A phenylalanine on a helix of the target, a HEPN domain-containing protein from Cyanophyceae, offered a broad aromatic face to a 93-residue minibinder. The structures and binding changes described here all came from a computational model judging predicted interfaces, and none was measured.

Target sequence: MRKKLARDYYQRANYRIQALSFFYEVGDYADVVRMCQEIIELFIKACLIIKGINYGKTHDPGGQVAENRERFPELSDEEIALLENISFEMRKDRELAFYGAVDIVPLEYYKQKNADKAIAYVNQIKSIVEKYFNSYAELEGSPDNTTCE

Starting binder: GVREAIEAARRLVRAARLLSGSEPFPAEFYEAMRQSSRVMRRRLIRALGEAERAGDEESARELRRLIERISELIERYSRLAERAEERERREAQ

Here is the predicted structure of the unmutated complex.
Amino acid sequence: MRKKLARDYYQRANYRIQALSFFYEVGDYADVVRMCQEIIELFIKACLIIKGINYGKTHDPGGQVAENRERFPELSDEEIALLENISFEMRKDRELAFYGAVDIVPLEYYKQKNADKAIAYVNQIKSIVEKYFNSYAELEGSPDNTTCE
Amino acid sequence: GVREAIEAARRLVRAARLLSGSEPFPAEFYEAMRQSSRVMRRRLIRALGEAERAGDEESARELRRLIERISELIERYSRLAERAEERERREAQ
Repeated sequence: MRKKLARDYYQRANYRIQALSFFYEVGDYADVVRMCQEIIELFIKACLIIKGINYGKTHDPGGQVAENRERFPELSDEEIALLENISFEMRKDRELAFYGAVDIVPLEYYKQKNADKAIAYVNQIKSIVEKYFNSYAELEGSPDNTTCE
Repeated sequence: GVREAIEAARRLVRAARLLSGSEPFPAEFYEAMRQSSRVMRRRLIRALGEAERAGDEESARELRRLIERISELIERYSRLAERAEERERREAQ
């Protein structure tokens, strides 16, 4: 059950990466940033689920990985720091991209540079999490989604 | 240009297909997807005019096909936004 749920989160994160072009192609950079935060949240939560770590209802699960670093021998200290720092940074952007602030309108605030940075964060997190999940898939004998003739 | 518009629309349609495996989304995301689809359709309509004036019949045909496809997405996301709003209203009670 936990492994199926973790795989579901991982796959949903990967599908959501495709949504980035929806918003990016028309210049809706606020929604690019918001979707990137959701993708990162899903990727990191998938890692926590596979280990049975209860993360509650957080939008910043990177701290949970760092607090439980001994449970993640597969991840280097540098990788854990990246998960923690990027998760924290993107949680702040979730608030602004979704709700704005008294003096910040999201569509006026977010530019292509912000979207590109968020996408780069997604790519960094994906690289870490994909390596982690490939390790688990090999141990369980699960096929890649690109196999078969 | 015309070529860039066609390629962008194709990426958007492909993304829409892959996103169906990740549903449901919050109502606000469906509303944003609908809005972005409308912006893309306007871009395609402008590109269609350019292709027709240039006598580029191959591009014009593809642009009409993509405009129809994007129009279908607009309608689908409108319905999905309504369903998501209803779901969220029930969950908030």

That residue, Phe22, lay with target Ala19, Phe23, Val26 and Met35 in a nonpolar patch, bordered by the charged Arg16, Glu25, Asp28 and Arg34. The binder approached it mainly through its first two helices and the loop between them. Each round altered the best design so far, called the incumbent.

## Round 1: positions 22 and 33

The effect of changing serine 22 to threonine and methionine 33 to phenylalanine was predicted to be stronger binding. In the binder's loop, Ser22 had only grazed target Arg12, Tyr15 and Arg16, whereas Thr22 rested against the latter two and made a backbone hydrogen bond to Arg16. On helix 2, Phe33 kept methionine's contacts with target Phe22 and Phe23 and added Met35.

Nearby, binder Pro24 gained a backbone hydrogen bond to target Arg16, and binder Phe25 reached target Met35. A better seated loop and a fuller nonpolar interface were both plausible causes, so neither change could take sole credit. Both were carried forward.

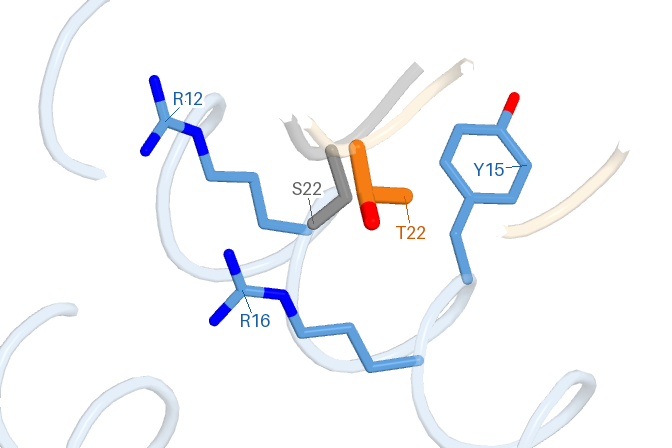
Serine 22 to threonine beside target Arg12, Tyr15 and Arg16, with the old side chain gray, the new one orange and target residues blue. Each close-up shows one of several predicted models, with close polar atoms joined by dashes; the discussion ignores those that don't recur across predictions.

## Round 2: position 29

The phenylalanine 29 to glutamate variant was predicted to bind more weakly than the incumbent. The ring, on helix 2, had lain against target Phe23, Arg34, Met35 and Glu38. Glutamate formed a salt bridge with Arg34 but brought its negative charge close to Glu38, and the new contacts of binder Pro24 and Phe25 disappeared. An ion pair was apparently poor compensation for the lost nonpolar packing.

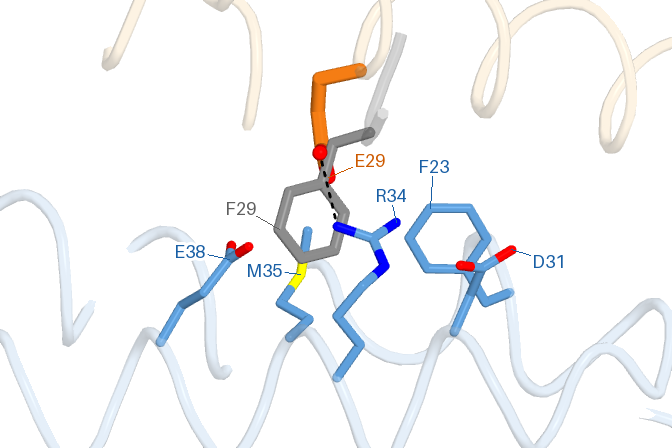
Phenylalanine 29 to glutamate among target Phe23, Arg34, Met35 and Glu38.

## Round 3: positions 22 and 25

The binder bearing threonine 22 to serine and phenylalanine 25 to proline fell far short of the incumbent in predicted binding. It could not be placed reliably on the target. Binder Thr22 had touched target Tyr15 and Arg16, and binder Phe25 had touched target Arg16 and Met35. Proline removes an aromatic ring and restricts the backbone, so it may have disrupted the loop, though its effect was not separated from serine's.

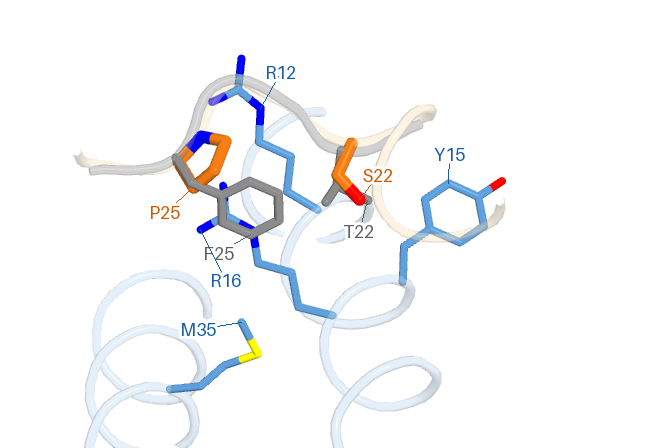
Threonine 22 to serine and phenylalanine 25 to proline, laid onto the earlier pose near target Tyr15, Arg16 and Met35.

## Round 4: positions 19 and 37

With leucine 19 to isoleucine and serine 37 to tryptophan, the binder was expected to hold the target much as before. On helix 1, Ile19 kept target Ala19 but exchanged Phe22 for Gln18. On helix 2, Trp37 leaned on target Phe22, which serine had scarcely reached. Binder Leu12 gained contacts, while binder Phe33 and Val39 lost some and binder Ser36 lost its hydrogen bond to target Asp28. Gains and losses may have cancelled, and the incumbent stayed.

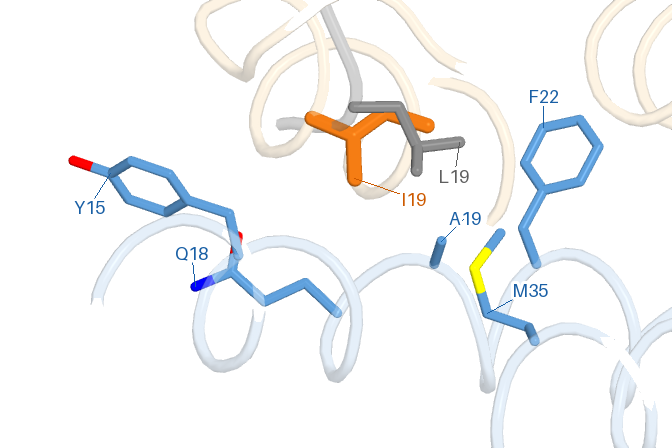
Leucine 19 to isoleucine near target Gln18, Ala19 and Phe22.

## Round 5: position 11

Predicted binding for the arginine 11 to tyrosine variant was lower than for the incumbent. Arg11, on helix 1, had lain along target Glu25 and formed a salt bridge with it. The uncharged tyrosine touched target Ser21 instead. The result suggested that this acidic edge of the site favored a positive partner.

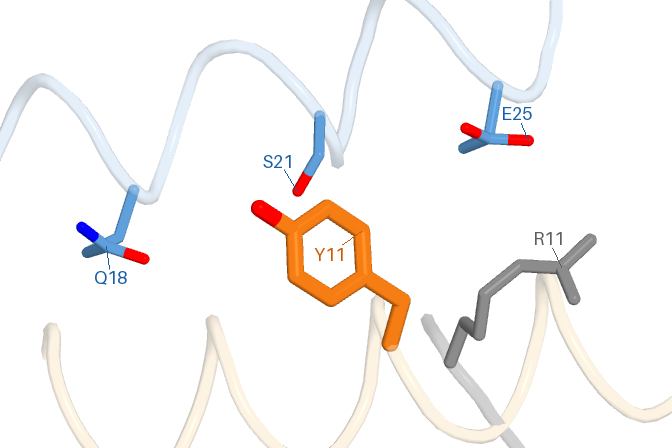
Arginine 11 to tyrosine near target Ser21 and Glu25.

## Round 6: position 22

Changing threonine 22 to glutamine was predicted to weaken binding. Glutamine still touched target Tyr15 but lost both the packing and the backbone hydrogen bond with target Arg16. The contacts that binder Pro24 and Phe25 had gained in round 1 went too. Threonine's short, branched side chain may have held the loop in place better than a long, flexible one.

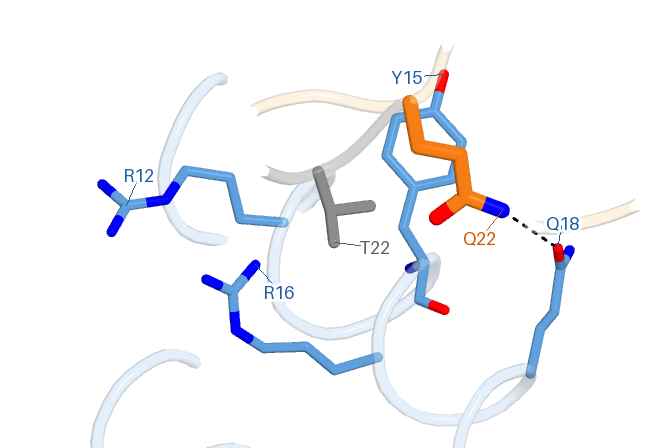
Threonine 22 to glutamine beside target Tyr15 and Arg16.

## Round 7: positions 11 and 18

The variant with arginine 11 to alanine and leucine 18 to glutamate was modelled as a weaker binder than the incumbent. Binder Ala11 still touched target Glu25 but could form no salt bridge. Further along helix 1, Glu18 hardly reached target Gln18, against which leucine had rested. Binder Pro24 also lost its hydrogen bond, and binder Phe33 lost target Met35. The outcome agreed with round 5, although either change could have contributed.

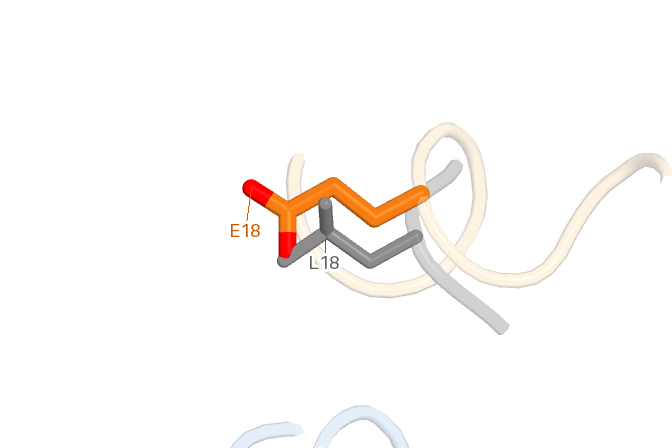
Leucine 18 to glutamate, with the old binder laid onto the new pose and no target residue close enough to draw.

## Round 8: positions 18 and 36

The binder carrying leucine 18 to phenylalanine and serine 36 to histidine was predicted to underperform the incumbent by a wide margin. No dependable arrangement of the complex emerged. Binder Leu18 had touched target Gln18, while Ser36, on helix 2, had sat against target Phe22 and hydrogen bonded to target Asp28. Both replacements were bulkier, so crowding was a possible cause, at either position.

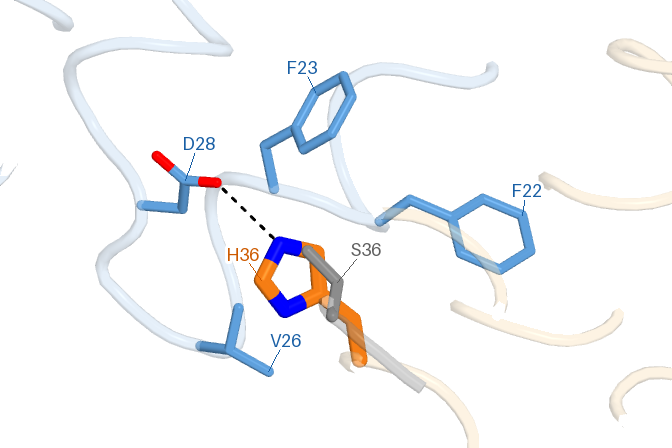
Serine 36 to histidine among target Phe22, Phe23, Val26 and Asp28.

## Round 9: position 15

With alanine 15 to tyrosine, the modelled binder held the target more avidly. The alanine, on helix 1, had touched only target Phe22, whereas tyrosine spread across Ser21 as well. Binder Leu12 gained target Glu25, and binder Phe33 traded target Met35 for Ala19. The ring probably covered surface that a methyl group had left open, and its hydroxyl suited the polar surroundings. This variant became the incumbent.

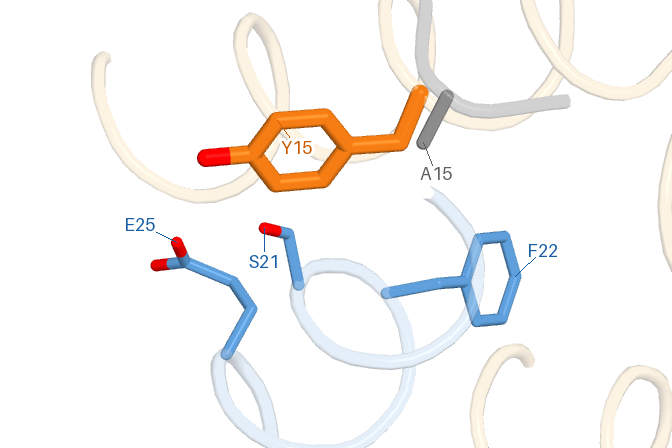
Alanine 15 to tyrosine against target Ser21, Phe22 and Glu25.

## Round 10: position 8

Computed binding for the alanine 8 to serine variant was stronger than for the incumbent. Ala8, on helix 1, had only brushed target Glu25, but serine's hydroxyl hydrogen bonded to it. Binder Leu12 and Arg43 both came against target Val26, and Arg43 also hydrogen bonded to its backbone. A small donor beside the carboxylate seemed to settle this end of the interface, and the change was kept.

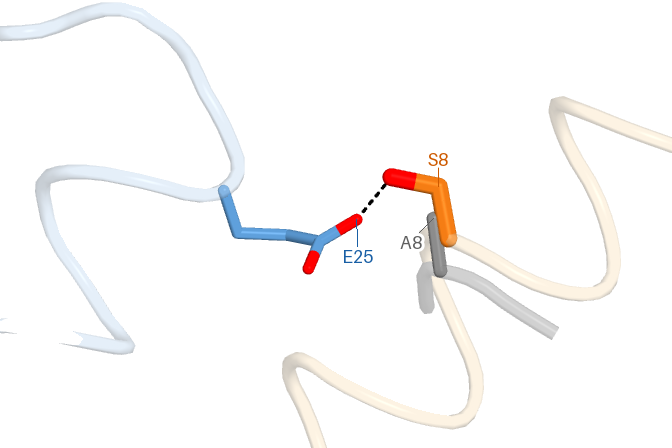
Alanine 8 to serine beside target Glu25.

## Round 11: position 29

The effect of phenylalanine 29 to glutamate, now made in the updated incumbent, was predicted to be much weaker binding. Glutamate again bridged to target Arg34 and sat near the like charge of Glu38. It kept target Met35 but lost Phe23, and binder Pro24 and Phe25 lost the same contacts as in round 2. Binder Glu28 reached target Phe98, to no evident benefit. Both attempts pointed to the value of the ring.

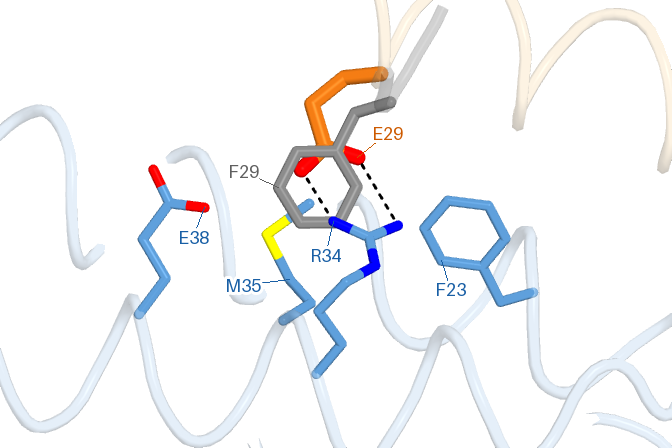
Phenylalanine 29 to glutamate near target Phe23, Arg34, Met35 and Glu38.

## Round 12: position 12

The leucine 12 to phenylalanine variant, built from the incumbent, was predicted to be the weaker binder. Both side chains, projecting from helix 1, touched target Phe22, Glu25 and Val26, though binder Phe33 lost target Ala19. The contacts explained little here; perhaps the rigid ring fitted less comfortably than leucine.

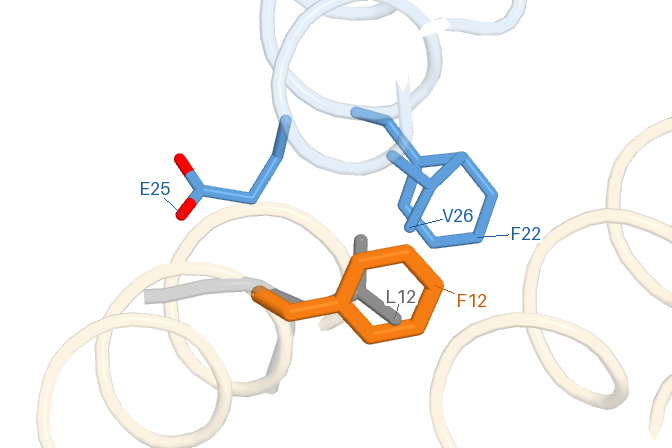
Leucine 12 to phenylalanine against target Phe22, Glu25 and Val26.

## Round 13: position 15

The binder bearing tyrosine 15 to alanine did far worse than the incumbent in predicted binding. The tyrosine had by then spanned target Ser21, Phe22 and Glu25. Alanine retained only Phe22, and binder Leu12 lost target Glu25. This reversal of round 9 supported the inference that the ring's wider coverage mattered.

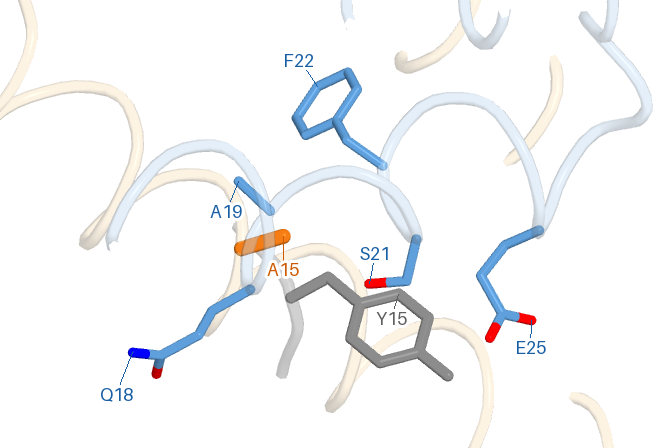
Tyrosine 15 to alanine near target Ser21, Phe22 and Glu25.

## Round 14: position 33

With phenylalanine 33 to lysine, the binder was expected to bind far less avidly. The ring had nestled among target Ala19, Phe22 and Phe23, and the lysine variant found no trustworthy docking position. Burying a charge in this nonpolar patch would be costly, which could explain why methionine and phenylalanine had both been accommodated and lysine was not.

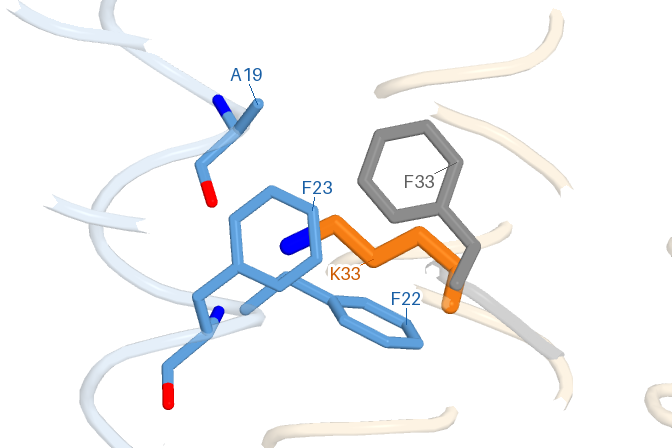
Phenylalanine 33 to lysine, laid onto the earlier pose beside target Ala19, Phe22 and Phe23.

## Round 15: position 37

Predicted binding for the serine 37 to leucine variant lay far below the incumbent's. Leucine made fuller contact with target Phe22. Meanwhile target Val26 lost binder Leu12 and gained binder Ser36, which gave up its hydrogen bond to target Asp28. That bond had also vanished with the larger tryptophan in round 4, in a different background and with no net penalty, so neither its loss nor bulk alone explained this result.

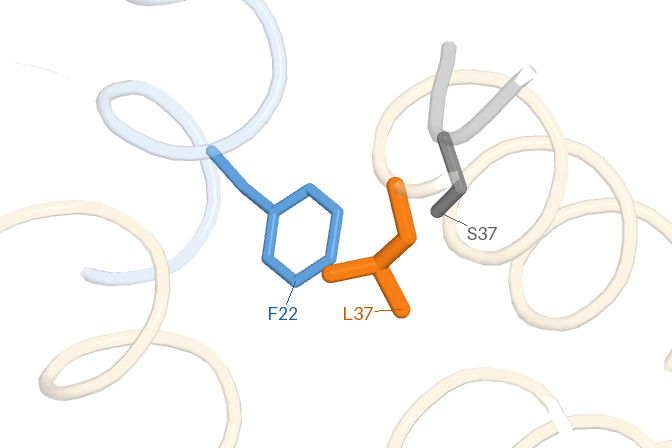
Serine 37 to leucine beside target Phe22.

## Round 16: positions 3 and 5

Changing arginine 3 to glutamate and alanine 5 to leucine left predicted binding neither stronger nor weaker. Both positions lay near the start of helix 1 and made no lasting target contact before or after, which probably explained the indifference. Binder Glu23 drew near the like charge of target Asp8 without apparent cost. The incumbent stayed.

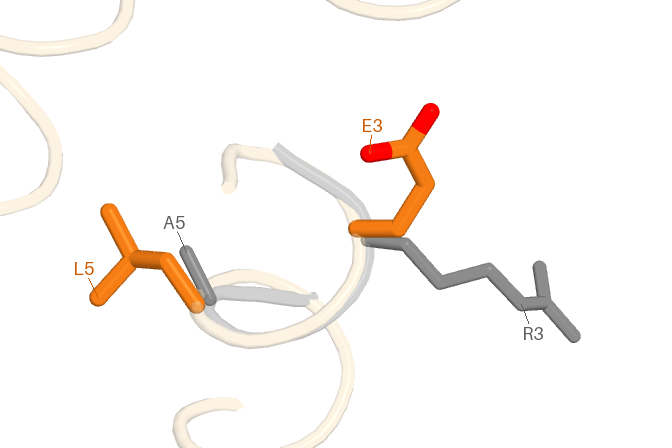
Arginine 3 to glutamate and alanine 5 to leucine, with no target residue close enough to draw.

## Round 17: position 28

The glutamate 28 to tryptophan variant was modelled as a much weaker binder than the incumbent. Glu28, early in helix 2, had only skimmed target Arg34 in the incumbent. Tryptophan lay against Arg34 and Phe98, and binder Ser36 gained target Val26. However, binder Pro24 lost its bond to target Arg16, Phe25 lost target Met35, and Phe29 lost target Arg34. The large ring seemed to win its contacts by unseating its neighbors.

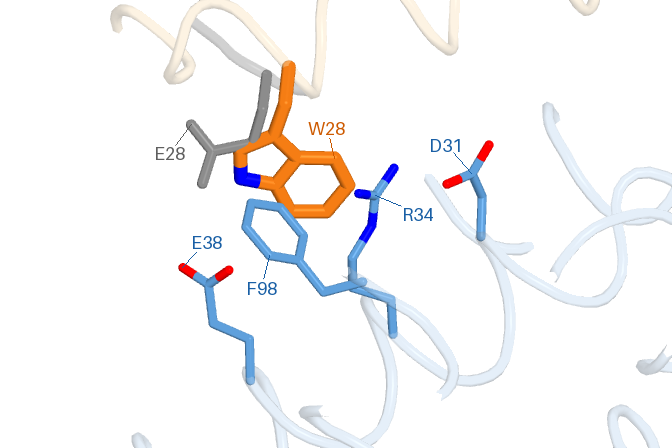
Glutamate 28 to tryptophan near target Arg34 and Phe98.

## Round 18: position 12

The binder bearing leucine 12 to arginine was predicted to perform far worse than the incumbent. Leucine had fitted against target Phe22, Glu25 and Val26, but with arginine the binder's placement became uncertain. Although Glu25 offered an opposite charge, the rest of this pocket was nonpolar. Together with round 12, this suggested a preference for a medium-sized aliphatic side chain.

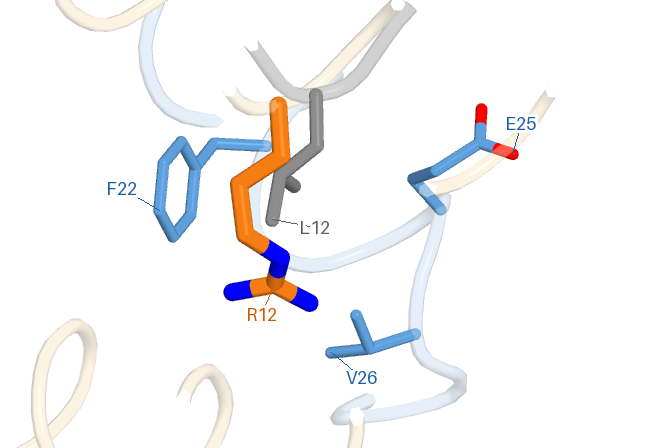
Leucine 12 to arginine, laid onto the earlier pose near target Phe22, Glu25 and Val26.

## What the target wanted

The best design was the incumbent from round 10, which combined alanine 8 to serine, alanine 15 to tyrosine, serine 22 to threonine and methionine 33 to phenylalanine. Its interface was modelled with confidence, and its predicted binding far exceeded that of the start.

Final binder: GVREAIESARRLVRYARLLSGTEPFPAEFYEAFRQSSRVMRRRLIRALGEAERAGDEESARELRRLIERISELIERYSRLAERAEERERREAQ

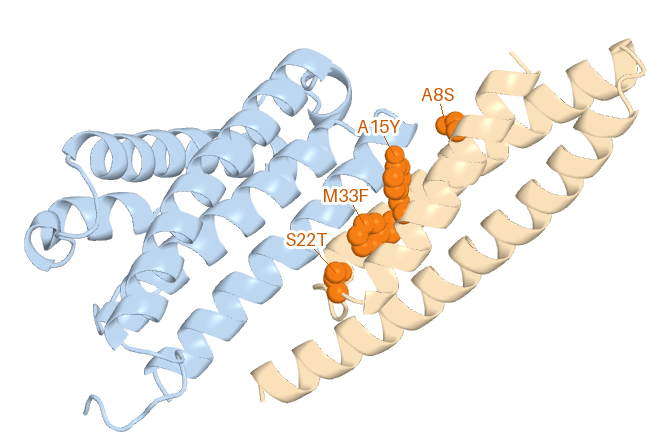
The whole final complex, with the target pale blue, the binder pale orange and the side chains that differ from the start as orange spheres.

The predictions favored a close nonpolar fit around target Phe22 and Phe23: leucine at binder position 12 and aromatic rings at 15, 29 and 33. Binder Leu19, Ala32, Met40 and Tyr77 completed that surface, though none was tested alone. At the rim, the predictions favored polar partners, with binder Ser8 and Arg11 meeting target Glu25. Binder Ser36 also bonded to target Asp28, and binder Arg43 to the backbone of target Glu25 and Val26. In the binder's loop, they favored the compact Thr22 against target Tyr15, with Pro24 bonded to target Arg16 and Phe25 reaching target Met35.

The predictions disfavored charges at binder positions 12, 29 and 33, loss of the positive charge at 11, and loss of the ring at 15. They also disfavored phenylalanine at 12, glutamine at 22, tryptophan at 28 and leucine at 37. A new contact tended to help only when the packing and hydrogen bonds around it largely survived.